# Antibody Fv design against a thioredoxin-dependent peroxiredoxin

A tryptophan set among leucines, a phenylalanine and a methionine marks the site on this thioredoxin-dependent peroxiredoxin, an enzyme that reduces peroxides. These residues form a hydrophobic loop, with several lysines and arginines nearby.

Target sequence: MDLKIGDPAPDFSLQDETGKLRQLSKFKGKKVALYFYPKDNTRGCTSQACSFRDGYQQLQENGITVLGISYDSPESHRQFKEKHHLPFTLLSAEDKQVAKTYGAYGGLLWFLMPKRYTYLIDENGIVIEILKKVNVDRQAEEVLGVFKKNDSE

Starting Fv: VH: QVQLVQSGAEVRKPGASVTVSCKTSGYTFTEYNIVWVRQAPGQGLEWMGVITLKKGLTYFAQKFKGRVTLTRDTSTSTVFMELSSLRSDDTAIYYCARLLLKEEEDKFELGLDFWGQGTLVTVSS VL: DIVMTQSPLSLPVTPGEAASISCRSSQSLLDSDGYNYLDWYLQKPGQSPQLLIYLASNRYTGVPHRFSGSGSGTEFTLKISRVEAEDVGVYYCMQSNGDLTFGQGTKVEIK

Predicted complex (target, then binder):
Amino acid sequence: MDLKIGDPAPDFSLQDETGKLRQLSKFKGKKVALYFYPKDNTRGCTSQACSFRDGYQQLQENGITVLGISYDSPESHRQFKEKHHLPFTLLSAEDKQVAKTYGAYGGLLWFLMPKRYTYLIDENGIVIEILKKVNVDRQAEEVLGVFKKNDSE
Amino acid sequence: QVQLVQSGAEVRKPGASVTVSCKTSGYTFTEYNIVWVRQAPGQGLEWMGVITLKKGLTYFAQKFKGRVTLTRDTSTSTVFMELSSLRSDDTAIYYCARLLLKEEEDKFELGLDFWGQGTLVTVSS
Amino acid sequence: DIVMTQSPLSLPVTPGEAASISCRSSQSLLDSDGYNYLDWYLQKPGQSPQLLIYLASNRYTGVPHRFSGSGSGTEFTLKISRVEAEDVGVYYCMQSNGDLTFGQGTKVEIK
């Protein structure tokens, strides 16, 4: 997959943790941190989600919406959200197609689970950064820093 | 007790196809995925592909794309590997193996934890 | 594909000796989740491979404590603290951070 900085973010419709369909293009007008993660309730995925939770107020103050994507079911996402008090939307890509389209994919294990890539998308739906080597403990700070830098340019 | 039992040895001519079966027992068939690995005589191990047993999705090593087909029959807990357009360098022992992939907050287990006994496929004129 | 290189390829040992097998990868096997996606397998003569070590350092259920794995990134080691006659066979490292690839194998035999 060849998704690059400056490309339009590929659109999709995926179920959230309540079973409601959410379409990426309906988030135009907002900054979006779209993060793929391997699986609910693993150590790294929990740390990453909790980093976003703990920094969520600052992200909101800067107009940033967080969307998490894994191959887990809506019910698994609901339980993960409840357990860790996650204030943001989790999307189910059970057929793996969205991860493949974005390039959060590759190899046997990463066919079974998406790679931990984060795509930062501006208000016009344009990819402004792709984070392939994320800091799971400080992800919210990482994301905020990129958007603030982009705004000042 | 977990077992993976493969079909018996096969002999084929170049250009033919072969199917190897892998029958599982001792666990819930759809909870794990099956990987196929081969070993040419006197050589190391070479991964061929994976099939998910809940939804039947497949992913193949680039070398085997277009020649290998993986299918499953959930009613008999059996996986099938078909290799087409056989060549003499396809002579190998073919293994099915169960992919262990279990994740919890404080525990992550991964690996090919149970293997079939292997099936020798000989391709000769 | 990620290339896995083992050394030595042949390792004759005396029973009771320690043995050490190295595995190097052409790319890092350490993911951002903190795990190294590297397994060790033993193929005893005439048998299918069996899982020994997963995620670089975790012993699979039932594997004797004389087996230990270590390493991170691109360099990994399997150690057998006191080799027994039943440990003979070919040892393979395997990475799962990309399309699965195996090392060439290390044949351990009693001398």

All structures here are models, and every effect on binding is a computed judgment of the modelled interface, not a measurement. Numbering runs sequentially along each chain. Antibody residues are labelled heavy-chain or light-chain, and unlabelled residues belong to the target.

In the starting model, heavy-chain Trp47, Val50 and Tyr59 and light-chain Leu100 surround Leu108. Heavy-chain Val50, Thr52 and Tyr59 meet Phe111, while CDR-H3 and light-chain Tyr37 cover Leu109. Each mutant is made from, and compared with, the working design, meaning the best one so far.

Mutant 1. Heavy-chain Asn33→Pro changes a CDR-H1 residue that only grazes Leu112. The mutant scores above the starting Fv and becomes the working design. The proline packs against Leu112. Its nonpolar ring probably suits a leucine better than an amide does, and it may also stiffen the loop.

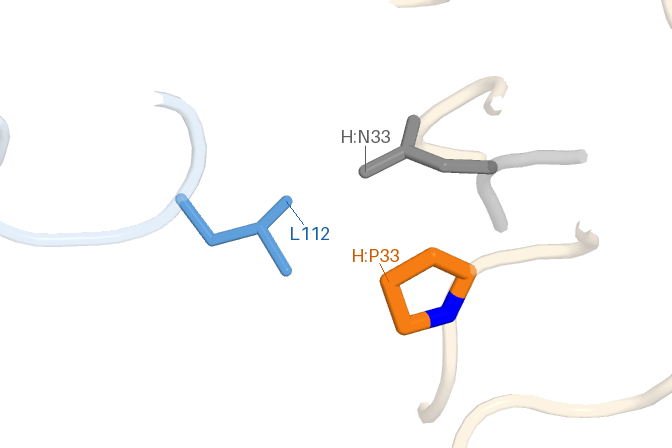
Heavy-chain Asn33→Pro beside Leu112, with the old side chain in gray, the new one in orange and target residues in blue. In every panel, a dashed line is a polar contact in that particular model; the text counts only contacts that most of the models share.

Mutant 2. Heavy-chain Leu99→Asp / light-chain Ser32→Ile alters CDR-H3 and CDR-L1. The leucine lies at the edge of Leu112, and the serine rests on Lys132 and hydrogen-bonds to its backbone. This pair scores far below the working design and is dropped. The model cannot place the antibody with confidence, so there are no new contacts to read. A charge beside the hydrophobic loop and the loss of the serine hydroxyl are both plausible causes.

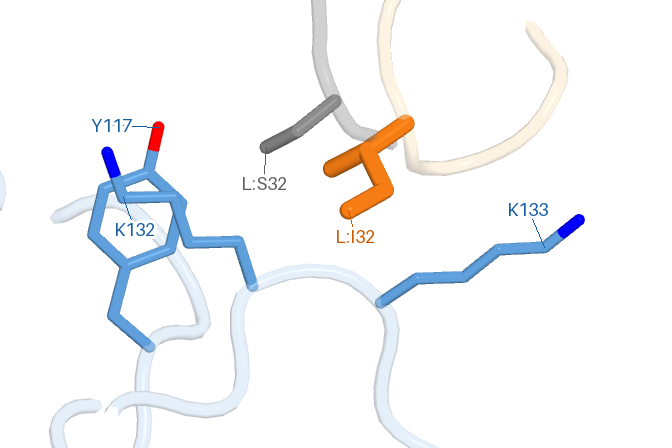
Light-chain Ser32→Ile, shown with Tyr117, Lys132 and Lys133.

Mutant 3. Heavy-chain Tyr59→Phe removes the hydroxyl from a CDR-H2 ring that lies against Leu108 and Phe111. It scores below the working design, so the tyrosine stays. The phenylalanine keeps both contacts and adds Gly107, and light-chain Ser32 now touches Lys133. With packing preserved, the hydroxyl is the likely loss: the tyrosine hydrogen-bonds to the Gly107 backbone in the starting model, although that bond is not evident in the working design at this stage.

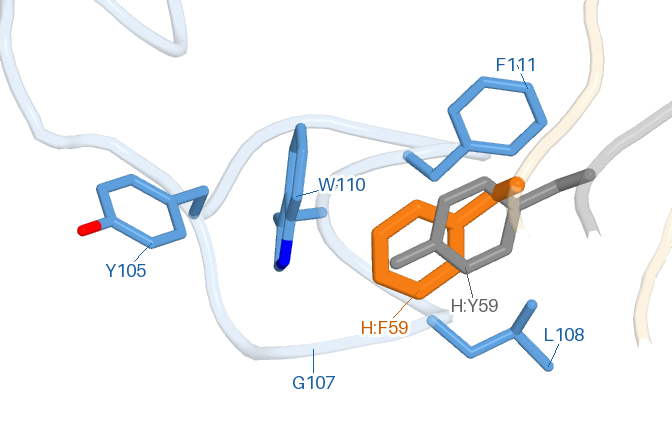
Heavy-chain Tyr59→Phe among Tyr105, Gly107, Leu108, Trp110 and Phe111.

Mutant 4. Heavy-chain Glu105→Lys reverses the charge of a CDR-H3 residue that packs against Arg43 and forms a salt bridge with it. The result is level with the working design, and the glutamate is retained. The lysine pairs with Asp137 instead. One salt bridge seems to stand in for the other, as can happen where both kinds of charge are within reach.

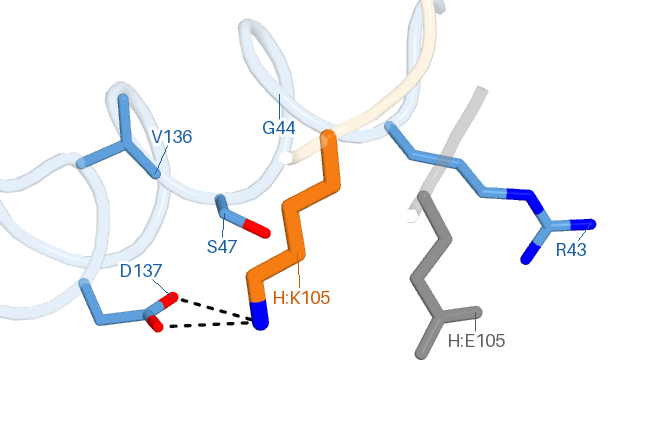
Heavy-chain Glu105→Lys with Arg43, Gly44, Ser47, Val136 and Asp137.

Mutant 5. Heavy-chain Tyr59→Trp / light-chain Leu100→Val changes CDR-H2 and CDR-L3 residues that both contact Leu108, with the tyrosine also meeting Phe111. The mutant scores below the working design and is set aside. The tryptophan lies against Tyr105, Gly107 and Phe111 but leaves Leu108. The valine stays on Leu108, and heavy-chain Leu99 now reaches it too. The indole may be a poor substitute for the phenol, or the branched valine may fit badly; the pairing does not separate the two.

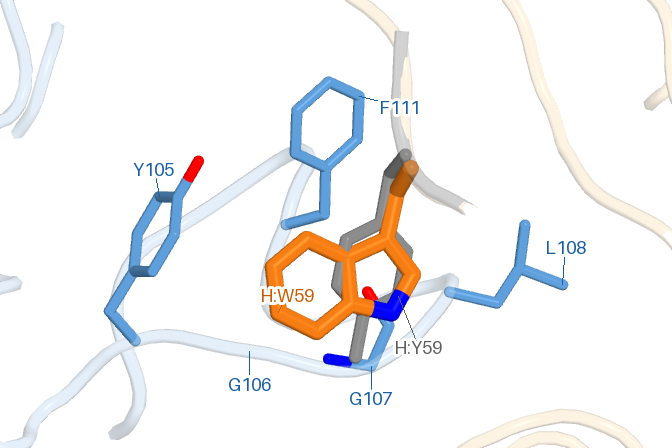
Heavy-chain Tyr59→Trp near Tyr105, Gly106, Gly107, Leu108 and Phe111, with the old binder laid onto the new pose.

Mutant 6. In light-chain Tyr37→Val / Gly98→Ser, the CDR-L1 tyrosine starts out against Leu109, and the CDR-L3 glycine shares a backbone-to-backbone hydrogen bond with Leu108. Together the substitutions score below the working design, and neither is kept. The valine still touches Leu109, the serine keeps the backbone bond, and light-chain Asp33 gains a salt bridge with Arg116. These contacts do not explain the drop, though a valine offers Leu109 much less surface than an aromatic ring.

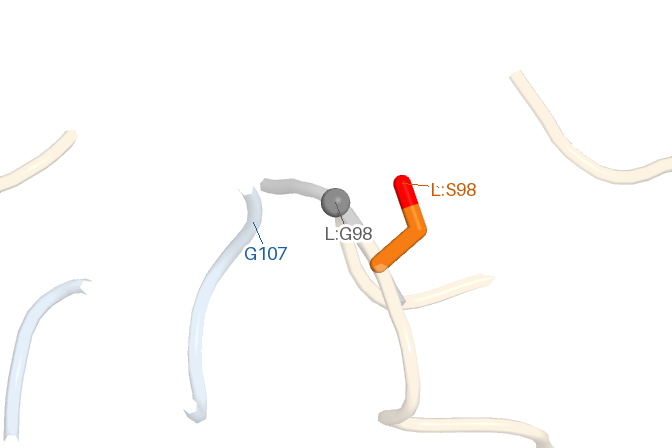
Light-chain Gly98→Ser next to Gly107.

Mutant 7. Heavy-chain Thr52→Phe / light-chain Tyr37→Lys replaces a CDR-H2 threonine that brushes Phe111 and Leu112, along with the tyrosine on Leu109. This combination scores below the working design and is discarded. The phenylalanine packs on Leu108, Phe111 and Leu112, while the lysine hardly reaches Leu109 or Trp110. Heavy-chain Phe108 gains Pro38 and Met113, and light-chain Asp31 hydrogen-bonds to Trp110. However, heavy-chain Pro33 loses Leu112, heavy-chain Val50 loses Phe111 and heavy-chain Leu101 loses Leu109. The new ring may displace existing packing, and lysine is probably a poor cover for a leucine.

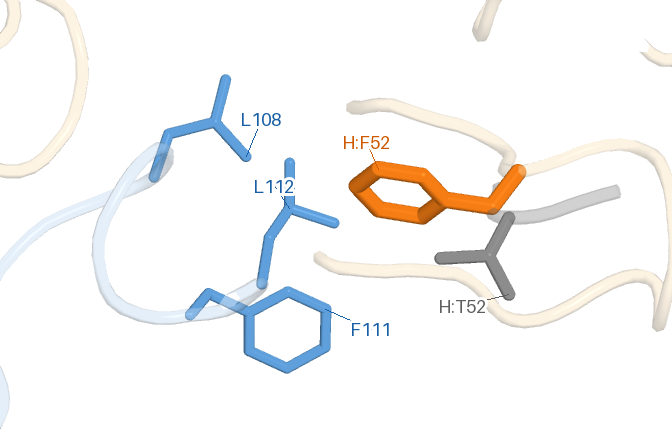
Heavy-chain Thr52→Phe with Leu108, Phe111 and Leu112.

Mutant 8. Heavy-chain Thr58→Ile / Leu101→Ile involves a CDR-H2 threonine on the fringe of Phe111 and a CDR-H3 leucine packed against Leu109, Leu112 and Met113. It scores about even with the working design, which stays as it is. Heavy-chain Ile58 remains peripheral, and heavy-chain Ile101 only skims the leucine's partners. Close packing there may matter less than it appears to, unless the two substitutions offset each other.

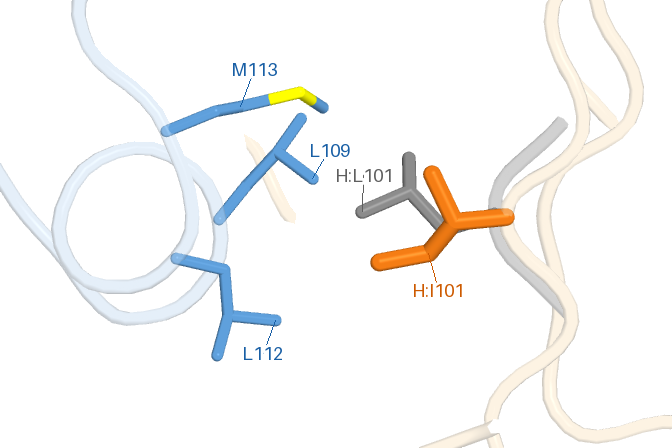
Heavy-chain Leu101→Ile facing Leu109, Leu112 and Met113.

Mutant 9. Light-chain Leu100→Ile swaps the CDR-L3 residue against Leu108 for its isomer. On its own, this scores below the working design and is not adopted. The isoleucine still packs on Leu108, so the contacts give no explanation. Like the valine of mutant 5, it branches at the β-carbon, and bulk so close to the backbone may be awkward here.

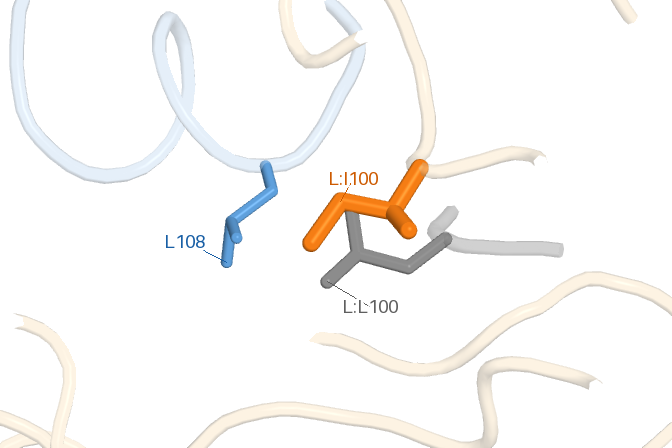
Light-chain Leu100→Ile beside Leu108.

Mutant 10. Heavy-chain Leu57→Glu / Glu103→Met changes a CDR-H2 leucine in slight contact with Lys96 and Phe111, and a CDR-H3 glutamate that forms a salt bridge with Arg116. The pair scores above the working design and replaces it. Heavy-chain Glu57 forms a salt bridge with Lys96 and packs on Phe111. Heavy-chain Met103 gives up the arginine and settles against Thr42 and Met113. Each side chain plausibly matches its surroundings better, an acid by a lysine and a flexible nonpolar chain by a methionine, but their shares of the gain are unknown.

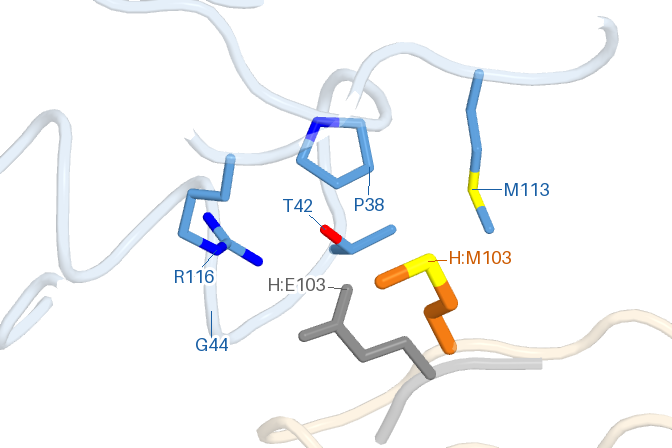
Heavy-chain Glu103→Met among Pro38, Thr42, Gly44, Met113 and Arg116.

Mutant 11. Light-chain Leu30→Val / Asn97→Asp alters a CDR-L1 leucine with no consistent target contact and a CDR-L3 asparagine that by now just brushes Trp110. Scoring above the working design, both substitutions are carried forward. The valine hydrogen-bonds to Lys133 through its backbone, and the aspartate bonds to Trp110 through both backbone and side chain. Heavy-chain Tyr59 moves from Leu108 toward Gly106, and heavy-chain Leu99 picks up Leu108. Heavy-chain Met103 gains a backbone hydrogen bond to Lys39, while heavy-chain Leu101 loses Leu112. A carboxylate is a strong hydrogen-bond acceptor and may hold Trp110 more steadily, though the valine or the wider shift could also be responsible.

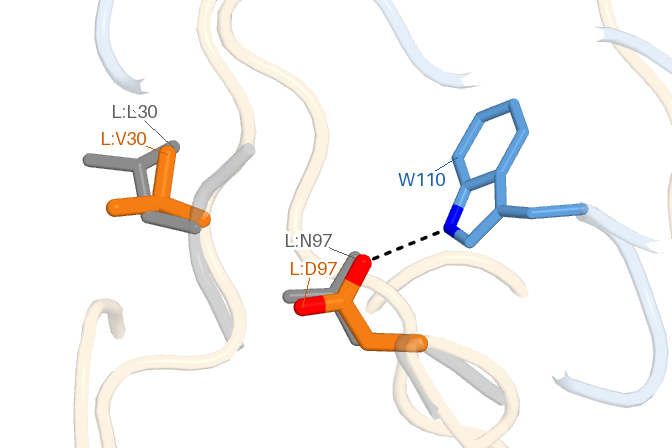
Light-chain Asn97→Asp / Leu30→Val shown with Trp110, the old binder laid onto the new pose.

Mutant 12. Heavy-chain Glu104→Asp / light-chain Leu100→Gly shortens a CDR-H3 acid that grazes Asn41, Thr42 and Arg43, and removes the CDR-L3 side chain packed on Leu108. The mutant scores above the working design and takes its place. The aspartate is as peripheral as the glutamate was, and the glycine scarcely touches Leu108. Light-chain Ser96 now packs on Leu109, while heavy-chain Leu99 and Leu101 lose Leu108 and Leu109 respectively. The contacts do not readily explain the gain. Glycine may give CDR-L3 room to settle, which would fit the isoleucine and valine results, but it is not tested alone.

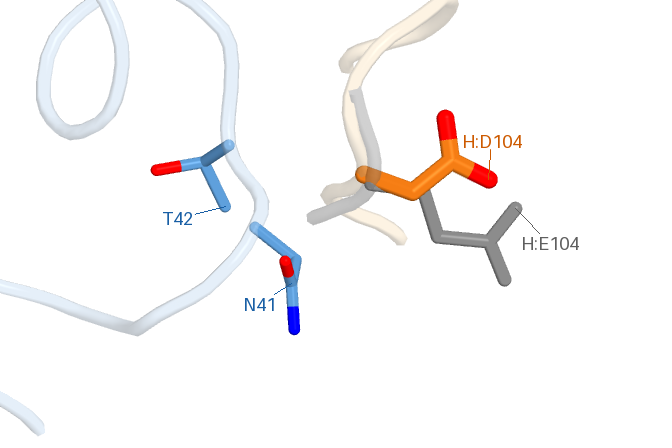
Heavy-chain Glu104→Asp near Asn41 and Thr42.

Mutant 13. Heavy-chain Met103→Lys / light-chain Ser32→Gly replaces the methionine on Thr42 and Met113, and a serine that now rests on Val134 and hydrogen-bonds to its backbone. It scores below the working design, and both residues are left as they were. The lysine keeps Thr42 but loses Met113 and brings a positive charge close to Arg116. The glycine loses the hydrogen bond and only skims Arg116, Val134 and Val136. Charge repulsion and the missing hydroxyl are both likely costs, apparently not repaid by new salt bridges from light-chain Asp31 to Arg116 and light-chain Asp97 to Lys133.

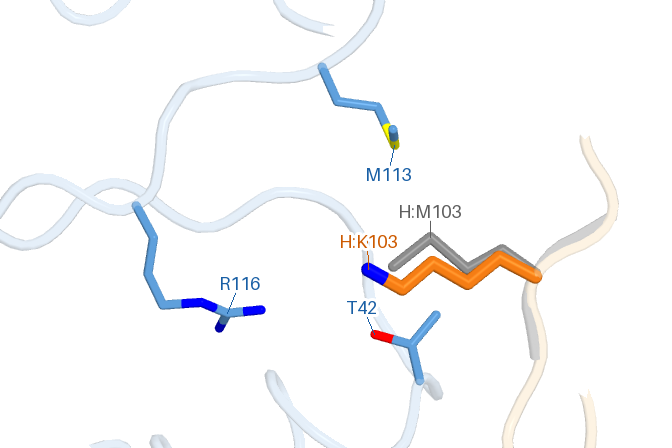
Heavy-chain Met103→Lys with Thr42, Met113 and Arg116.

Mutant 14. Light-chain Ser96→Tyr / Gly98→Ser changes the CDR-L3 serine on Leu109 and the glycine bonded to the Leu108 backbone. There is no clear difference from the working design, so the pair is not taken up. The tyrosine packs on Leu108 instead, heavy-chain Val50 loses that residue, and heavy-chain Leu101 regains Leu109. Packing seems merely to be redistributed. Light-chain Ser98 again keeps the backbone bond, and its apparent tolerance here points tentatively to light-chain Tyr37→Val as the cost in mutant 6.

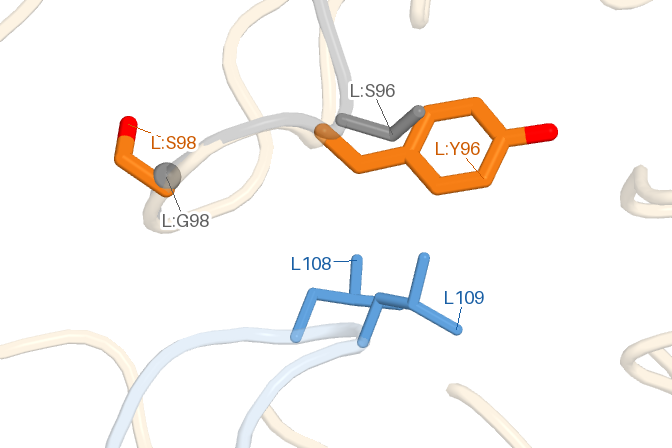
Light-chain Ser96→Tyr / Gly98→Ser beside Leu108 and Leu109.

Mutant 15. Heavy-chain Val50→Ala / light-chain Asp99→Gln trims the CDR-H2 valine on Leu108 and Phe111 and neutralizes a CDR-L3 aspartate at the margin of Gly107 and Leu108. The mutant scores on a par with the working design and is not carried forward. The alanine keeps only Phe111, and the glutamine stays marginal. As in mutant 14, the valine's contact with Leu108 looks dispensable, perhaps because other residues also cover that leucine.

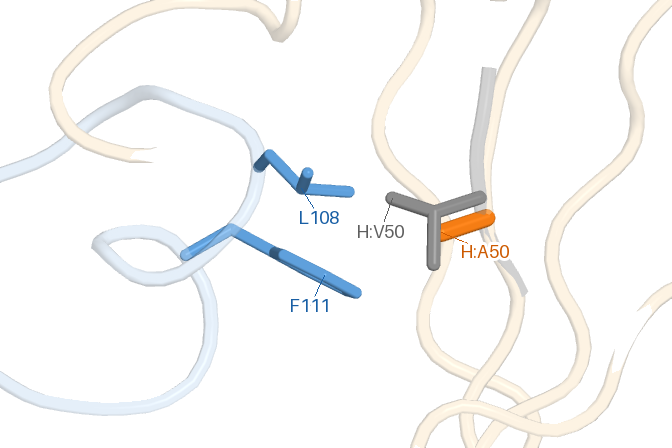
Heavy-chain Val50→Ala with Leu108 and Phe111.

The best design overall is mutant 12, which scores far above the starting Fv and has a confidently predicted interface. It carries heavy-chain Asn33→Pro / Leu57→Glu / Glu103→Met / Glu104→Asp and light-chain Leu30→Val / Asn97→Asp / Leu100→Gly.

Final Fv: VH: QVQLVQSGAEVRKPGASVTVSCKTSGYTFTEYPIVWVRQAPGQGLEWMGVITLKKGETYFAQKFKGRVTLTRDTSTSTVFMELSSLRSDDTAIYYCARLLLKMDEDKFELGLDFWGQGTLVTVSS VL: DIVMTQSPLSLPVTPGEAASISCRSSQSLVDSDGYNYLDWYLQKPGQSPQLLIYLASNRYTGVPHRFSGSGSGTEFTLKISRVEAEDVGVYYCMQSDGDGTFGQGTKVEIK

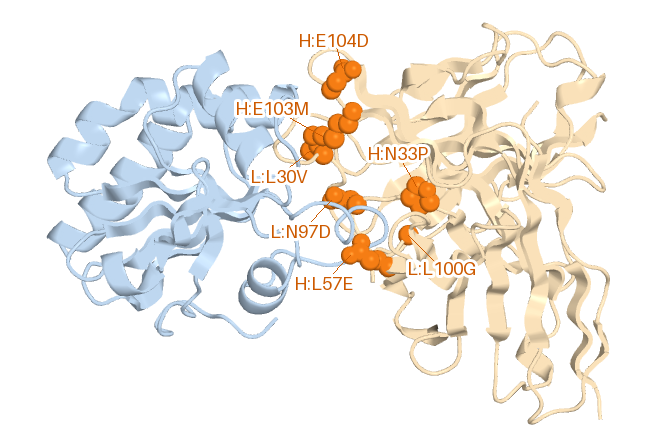
The whole final complex, with the target in pale blue, the binder in pale orange and side chains that differ from the start as orange spheres.

The predictions favor a binder that covers the loop from Leu108 to Met113 with nonpolar and aromatic side chains. Heavy-chain Trp47 and Val50 meet Leu108, heavy-chain Leu110 and light-chain Tyr37 meet Leu109, and heavy-chain Tyr59 lies on Phe111 with its hydroxyl available to the Gly107 backbone. Heavy-chain Pro33 on Leu112 is the one gain traced to a single substitution.

Around that core, the models favor well-placed polar groups: light-chain Asp97 at Trp110, the light-chain Gly98 backbone at Leu108, light-chain Ser32 at the Val134 backbone and heavy-chain Glu57 at Lys96. They also favor methionine at heavy-chain 103 and glycine at light-chain 100, although the evidence for all these side chains comes from paired substitutions. Heavy-chain Glu105 ends up bonded to Asn41 and Lys83, but either charge is tolerated there when tested.

The clearest changes to avoid for predicted binding are phenylalanine at heavy-chain 59 and isoleucine at light-chain 100. Paired mutants also argue, less firmly, against replacing light-chain Tyr37 or Ser32, adding bulk at heavy-chain 52 or 59, placing an acid at heavy-chain 99, or putting a positive charge next to Arg116.